Edits to a nanobody designed against RsfS

The target is the bacterial ribosomal silencing factor RsfS: MVDSELLVTRAIQIAHDKKAENVKVLDVSERIQIADYFVICTVQNRRQAQAICSEIDYEMKHSKVPKARIEGFDSGWWILLDYDIVVIHVFHEEARDYYDLESLWADATDITERFASALDAPAAKSDDEANRD

The starting nanobody, numbered sequentially along its chain, is: QVQLVESGGGLVQAGASLRLSCAASGSISDSLTSIMGWYRQAPGKQRELVAAILLGWGLTNYADSVKGRFTISRDRAKNMVYLQMNSLKPEDTAVYYCNFLTNEEDGPRDSWGQGTQVTVSS

Folding the sequences together gives this model.
């Protein structure tokens, strides 16, 4: 199942569990036509960035989400996972500080609070889909 | 490495308009992590972001001090980025720099133009 809010929820849980900082969700749907949400987080080193990306990729594959276009994996400076309607940005803190890159989309609506409960829950396989029926 | 050349600066009176141009030589990728922007530096101050555009998305952003007065835009066919500056104020006086940031495999890479002076007299 490909649900944009479920995608966001899983991505931020993984980022949080791997100790990413400054996790944010932005509604970009009114500013660009090809995506609804940006998920943004900040990491301190290349290995952390790559680990988050790999875990998200693994989780989405096992949830039958089509594979993302991934940019920047090798450097770990700015890794982007493009799932079309949801785009996930993993920034090394140096990249964020170098150009204040996070501020480039500061005009987008911050909807992180909509997902606050996901940041308090463990990153576990959801059984909500089976129970909701 | 992309070469960037700014033009369009000058001396104008407060309230006037200027349009800065940034010509890029070489290929500019529309990668999802490519950014072009305008920065400015007044004497004795740190360089600050004025406006930026995420090339792959078309998403634009502006410093608070210029919102509503300045507009960044891109002509993809001509490999140009512009900064339209309206309602200029003396505090906009600075050297304006064009910047191109790319997310290369071995890390971030930026290119800077030489700068163009904008002077706004009262």
């Amino acid at each position: 199942m490909v649900d944009s809010e479920l995608l966001v929820t899983r991505a931020i849980q993984i980022a949080h569990d791997k100790k990413a900082e400054n996790v944010k969700v932005l509604d970009v749907s009114e500013r660009i036509q090809i995506a609804d949400y940006f998920v943004i987080c900040t990491v301190q080193n290349r290995r952390q960035a790559q680990a988050i990306c790999s875990e998200i990729d693994y989780e989405m594959k096992h949830s039958k989400v089509p594979k993302a276009r991934i940019e920047g994996f090798d450097s770990g400076w700015w890794i982007l996972l493009d799932y079309d309607i949801v785009v996930i940005h993993v920034f090394h803190e140096e990249a964020r500080d170098y150009y204040d890159l996070e501020s480039l989309w500061a005009d987008a609506t911050d909807i992180t609070e909509r997902f606050a409960s996901a940041l308090d829950a463990p990153a576990a396989k959801s059984d909500d889909e089976a129970n909701r029926d | 490495q992309v070469q960037l050349v700014e033009s369009g600066g000058g001396l104008v009176q407060a309230g006037a308009s200027l349009r800065l141009s940034c010509a890029a030589s070489g290929s500019i990728s529309d990668s999802l992590t490519s950014i072009m922007g305008w920065y400015r530096q007044a004497p004795g101050k740190q360089r600050e972001l004025v406006a930026a555009i995420l090339l792959g998305w078309g998403l634009t952003n502006y410093a608070d001090s210029v919102k509503g007065r300045f507009t960044i835009s891109r002509d993809r066919a001509k490999n140009m980025v512009y900064l339209q500056m309206n309602s200029l104020k003396p505090e906009d006086t600075a050297v304006y720099y064009c910047n191109f940031l790319t997310n290369e495999e071995d890390g971030p890479r930026d290119s800077w133009g030489q700068g163009t002076q904008v002077t706004v007299s009262s």

All structures and binding changes here come from a model's assessment of each variant's interface, not from measurement.

The first mutant, N61->S in CDR2, leaves predicted binding about the same. The asparagine hydrogen-bonds to the backbone of target S103 and rests against S103 and L104. The shorter serine keeps only the L104 contact, so that hydrogen bond appears dispensable. The starting sequence remains the working design.

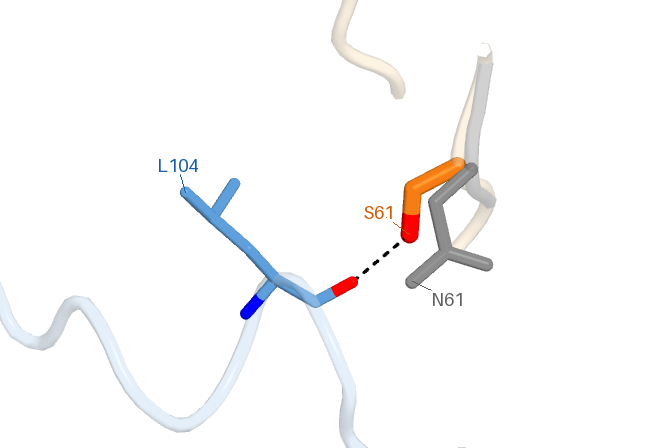
N61->S beside target L104, with the old binder overlaid on the new pose, the old side chain gray, the new one orange and the target blue. Dashes in these pictures mark polar contacts in a single prediction; some don't hold up in repeat predictions, and the text doesn't count them.

A52->T, also in CDR2, makes no real difference to the calculation. Alanine only grazes target L104, and the larger threonine does no more. A52 stays.

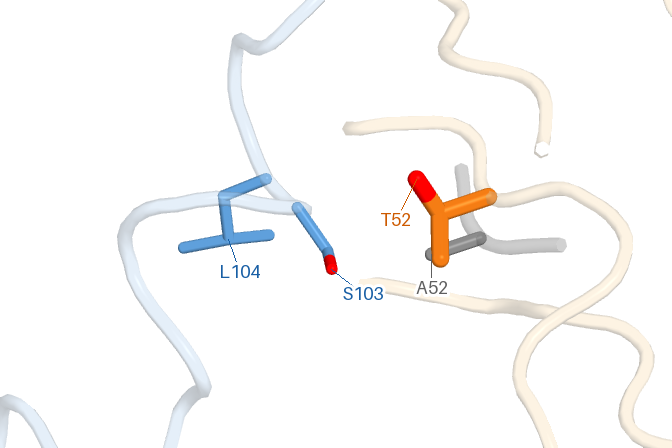
A52->T near target S103 and L104.

The CDR2 edit W57->Y gives a predicted gain. Tryptophan lies against target I32, F38 and V87. Tyrosine keeps these, reaches I34, L80 and D82, and hydrogen-bonds to D82, while binder L54 picks up target F38 and W78. A ring tipped with a hydroxyl seems well suited to a greasy pocket with a carboxylate at its edge. Y57 enters the working design.

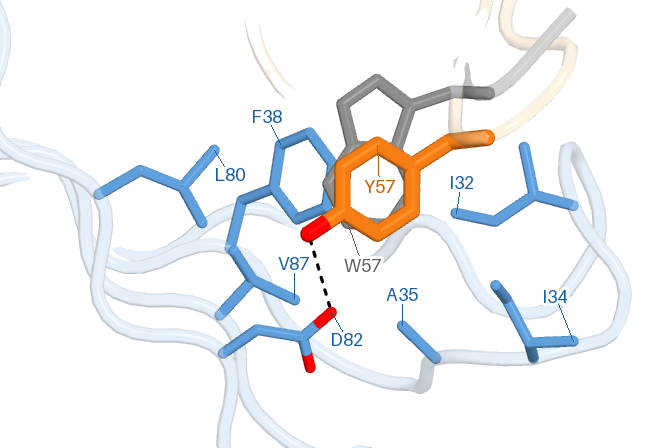
W57->Y among target I32, I34, F38, L80, D82 and V87.

Y57->H/G58->T is expected to be a weaker binder. Histidine still hydrogen-bonds to target D82 and touches I32 and V87, but lets go of I34, F38 and L80. Threonine at 58 lacks even the glycine's faint contact with target I32. The smaller, more polar ring probably fills the pocket less well, though replacing the glycine could also contribute. Neither edit is kept.

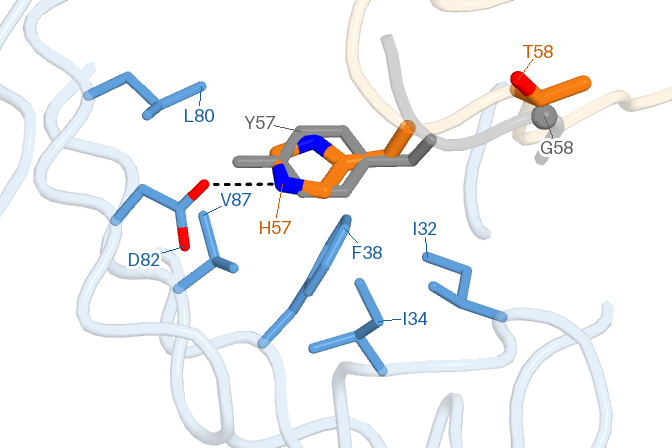
Y57->H/G58->T with target I32, I34, F38, L80, D82 and V87.

With L59->I/D110->G, the predicted loss is large. In CDR2, leucine spans target R31, I32, F38 and W105, whereas isoleucine, branched nearer the backbone, reaches only I32 and F38. In CDR3, the aspartate leans on target Y99 and hydrogen-bonds to it; glycine offers just a backbone hydrogen bond. Other contacts shift too, with binder P108 leaving target Y98. Thinner packing at either site could be responsible, and both edits are dropped.

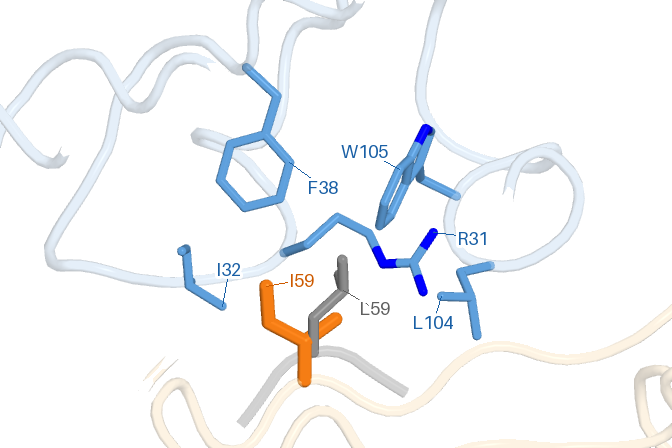
L59->I beside target R31, I32, F38 and W105.

The calculation disfavors L54->Y in CDR2. Tyrosine retains the leucine's contacts with target F38 and W78 and adds H89 and W105. However, binder Y57 loses target L80, and binder L59 loses F38. The bigger ring may win its contacts at its neighbors' expense, and L54 stays.

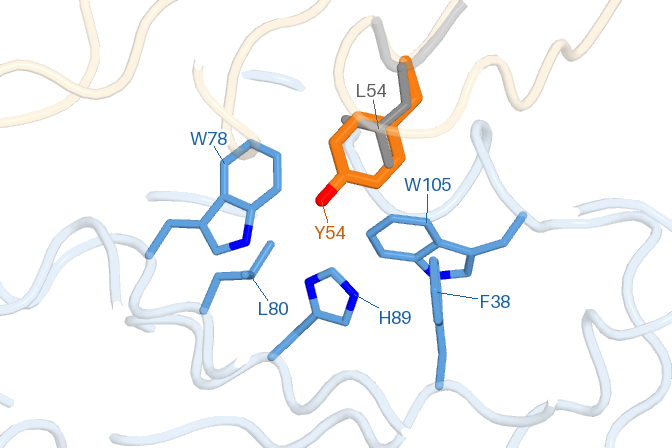
L54->Y among target F38, W78, H89 and W105.

T33->I/G107->R is predicted to bind more weakly. In CDR1, isoleucine covers target W78 and L80 as threonine does, but both the side-chain and backbone hydrogen bonds to E71 disappear. In CDR3, the glycine brushes target S75 and W77, while arginine finds no stable partner. Losing the backbone link to E71 is a plausible cost, but it cannot be separated from the glycine's replacement. The working design is unchanged.

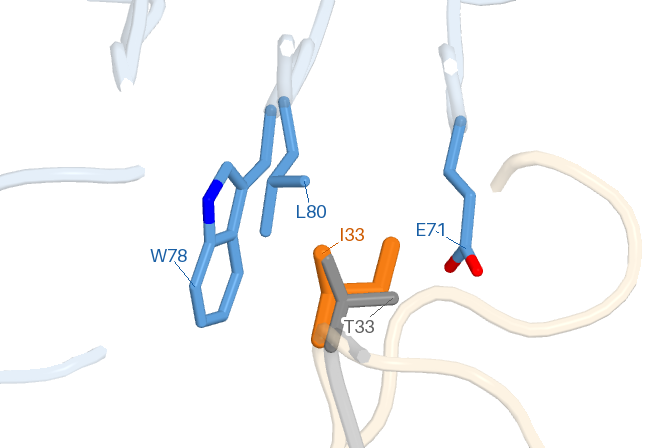
T33->I beside target E71, W78 and L80.

I35->A, in CDR1, is expected to reduce affinity sharply. Isoleucine bridges target W78 and L104, and alanine reaches only L104. A new contact between binder L101 and the target's own L101 does not compensate. Cutting the side chain to a methyl group probably leaves a gap in this hydrophobic patch, so I35 is retained.

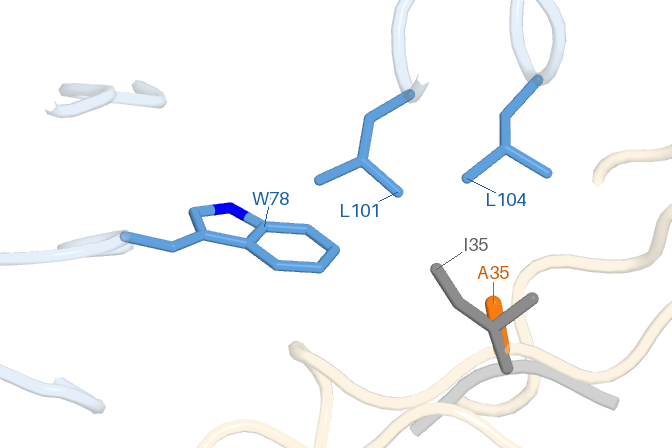
I35->A with target W78, L101 and L104.

S31->R/T102->R is favored by the calculation. The CDR1 serine only skims target R69 and E71, whereas arginine lies along E71 and forms a salt bridge with it. Position 102 in CDR3 has no lasting target contact before or after. Binder E105 also gains hydrogen bonds to the backbone of target G72 and F73, while binder P108 loses target Y98. Charge pairing with E71 is the most direct explanation, though neither arginine is tested alone. Both join the working design.

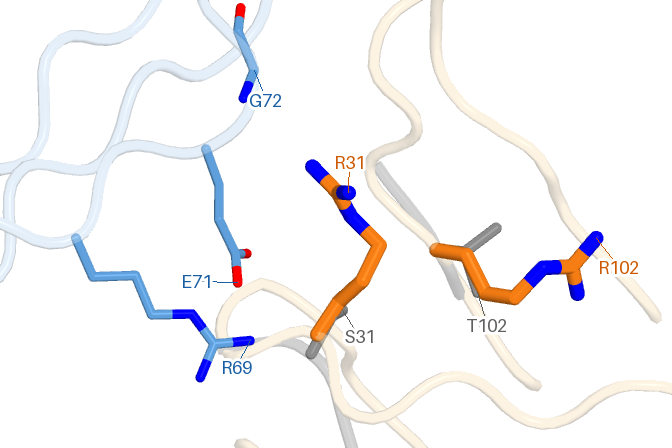
S31->R/T102->R with target R69, E71 and G72.

L54->Y/R109->Y brings a large predicted loss. Tyrosine again spreads further, adding target H89 and L104 to the leucine's F38, W78 and W105, while position 109 in CDR3 stays off the target. Binder N61 loses its hydrogen bond to target S103, and framework K67 loses its salt bridge to target D107. This fits the idea that a ring at 54 unsettles other contacts, although the edit at 109 may add to the cost. Neither is adopted.

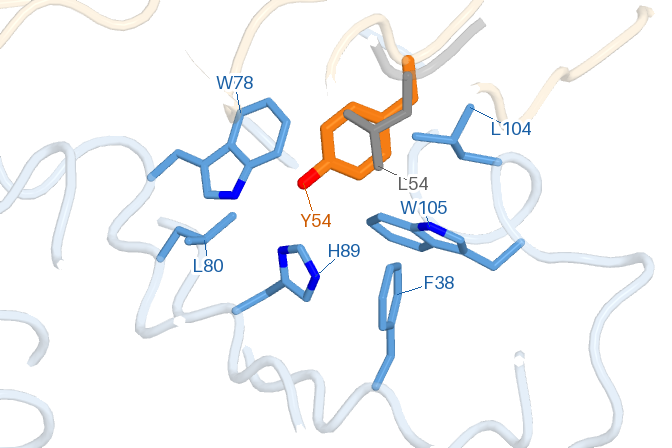
L54->Y among target F38, W78, H89, L104 and W105.

T33->G/G56->A is predicted to bind more tightly. Glycine keeps the backbone hydrogen bond to target E71 but gives up the threonine's side-chain bond to it and the contacts with W78 and L80. In CDR2, alanine at 56 just grazes target I34, as glycine does. Binder L32 also loses target D82, and binder Y57 loses target I32 and L80. The contacts do not explain this gain; a change in the backbone shapes the loops prefer is one possibility. Both edits carry forward.

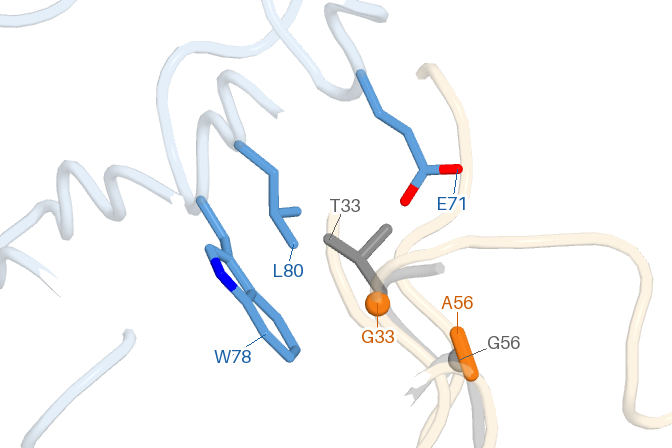
T33->G/G56->A with target E71, W78 and L80.

T60->H/N103->V is expected to reduce affinity. In CDR2, the backbone at T60 hydrogen-bonds to target R31; with histidine, only a glancing contact with target L104 is seen. In CDR3, valine still touches target W78 but cannot replace the asparagine's hydrogen bond to its backbone. Binder R31 and G33 also loosen their hold on target E71. The lost polar links may account for the result, without showing which edit matters more. Both are set aside.

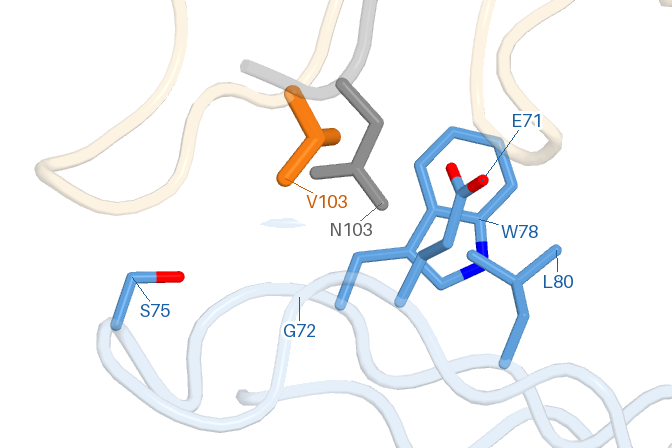
N103->V near target E71, S75 and W78.

For I35->Y, predicted affinity is essentially unchanged. Tyrosine touches target L104 but not W78, and binder N61 slips off L104. Since alanine also loses W78 and fares far worse, that contact alone cannot explain the position's behavior. Side-chain bulk may be what counts. The working design keeps isoleucine.

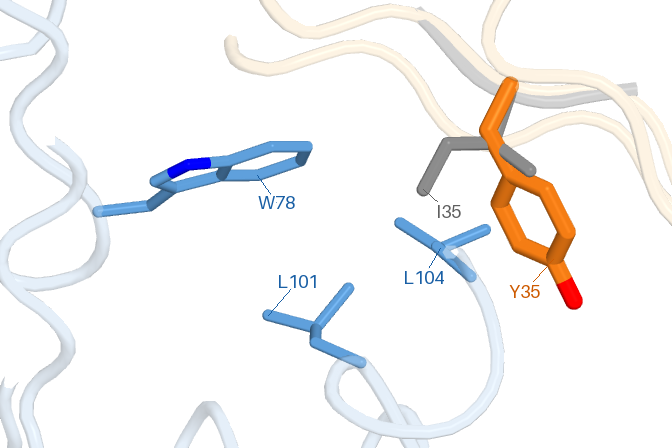
I35->Y with target W78, L101 and L104.

The conservative CDR1 edit L32->I produces a predicted loss. Isoleucine preserves the contacts with target R69 and E71, including the backbone hydrogen bond, and adds L80. Binder L54 meanwhile trades target W78 for W105. These small shifts offer no clear explanation, though branching close to the backbone might suit the loop poorly. L32 remains.

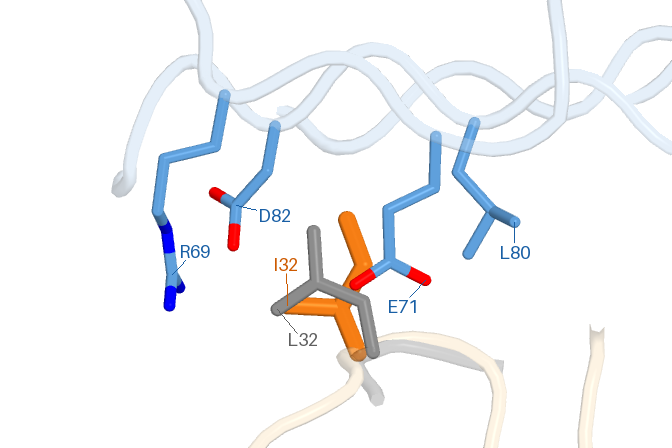
L32->I beside target R69, E71, L80 and D82.

G33->T/D110->E is disfavored by the calculation. Threonine recovers its side-chain hydrogen bond to target E71 and its contacts with W78 and L80. The longer glutamate at 110 leaves target Y99 and hydrogen-bonds to Y98 instead. The result agrees with a preference for glycine at 33, but equally with a need to keep 110 against Y99. Neither edit is retained.

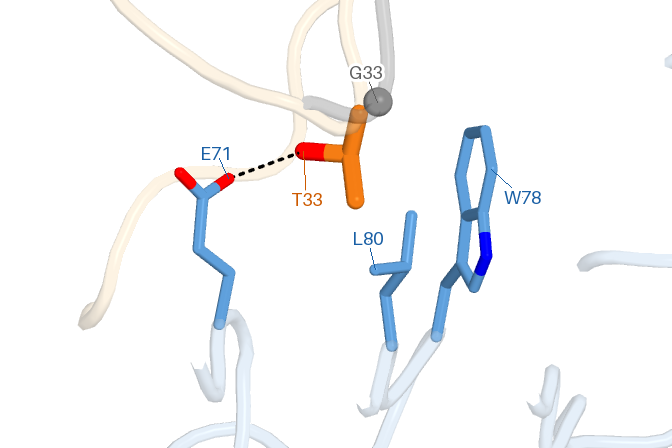
G33->T beside target E71, W78 and L80.

Y57->M/L101->V is predicted to bind more weakly. Methionine holds target F38 and V87 but loses I34 and D82, hydrogen bond included, and binder L54 comes away from target W78. In CDR3, valine at 101 touches target Y99 just as leucine does. Position 57 is the likelier cause, since methionine has neither ring nor hydroxyl, but the valine may contribute. Both edits are discarded.

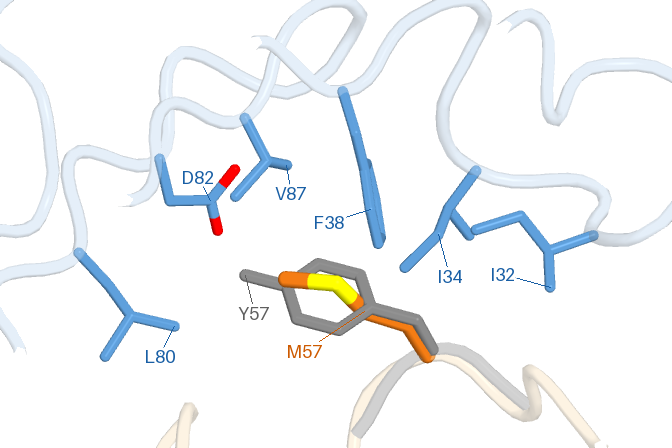
Y57->M among target I34, F38, D82 and V87.

The best design overall carries S31->R/T33->G/G56->A/W57->Y/T102->R. It is expected to be a much stronger binder than the start, and its interface is modelled with confidence.

Its sequence is: QVQLVESGGGLVQAGASLRLSCAASGSISDRLGSIMGWYRQAPGKQRELVAAILLAYGLTNYADSVKGRFTISRDRAKNMVYLQMNSLKPEDTAVYYCNFLRNEEDGPRDSWGQGTQVTVSS

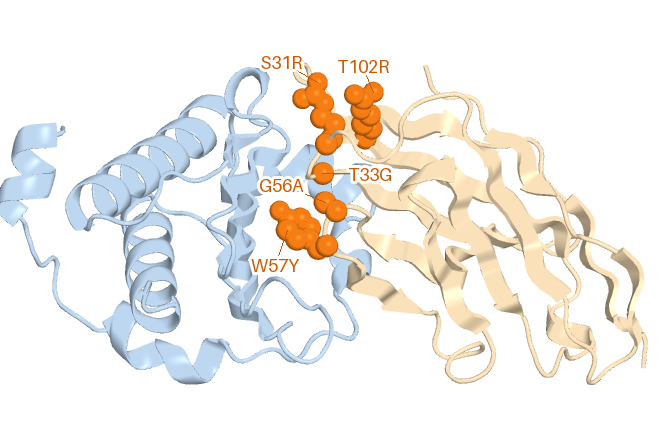
The final complex, with the target pale blue, the binder pale orange and the side chains that differ from the start as orange spheres.

Against RsfS, the predictions favor well-fitted hydrophobic side chains with a few polar anchors. The clearest preference is for tyrosine at binder position 57, lying against target I34, F38 and V87 and hydrogen-bonding to D82. Around target F38, W78 and L104, they favor leucine at 54 and a bulky residue, isoleucine or tyrosine, at 35. Near target E71, leucine is preferred to isoleucine at 32.

Paired edits give less certain support to arginine at 31 and glycine at 33 facing target E71, and to the accompanying A56 and R102, which have little or no target contact. The same caution applies to keeping binder L59 and T60 by target R31, binder N103 on the backbone of target W78, and binder D110 against target Y99.

The calculation argues against shrinking 35 to alanine or putting tyrosine at 54, and mutants with histidine or methionine at 57 also fare worse. Extra contacts alone are a poor guide here: several mutants add them and still lose predicted affinity.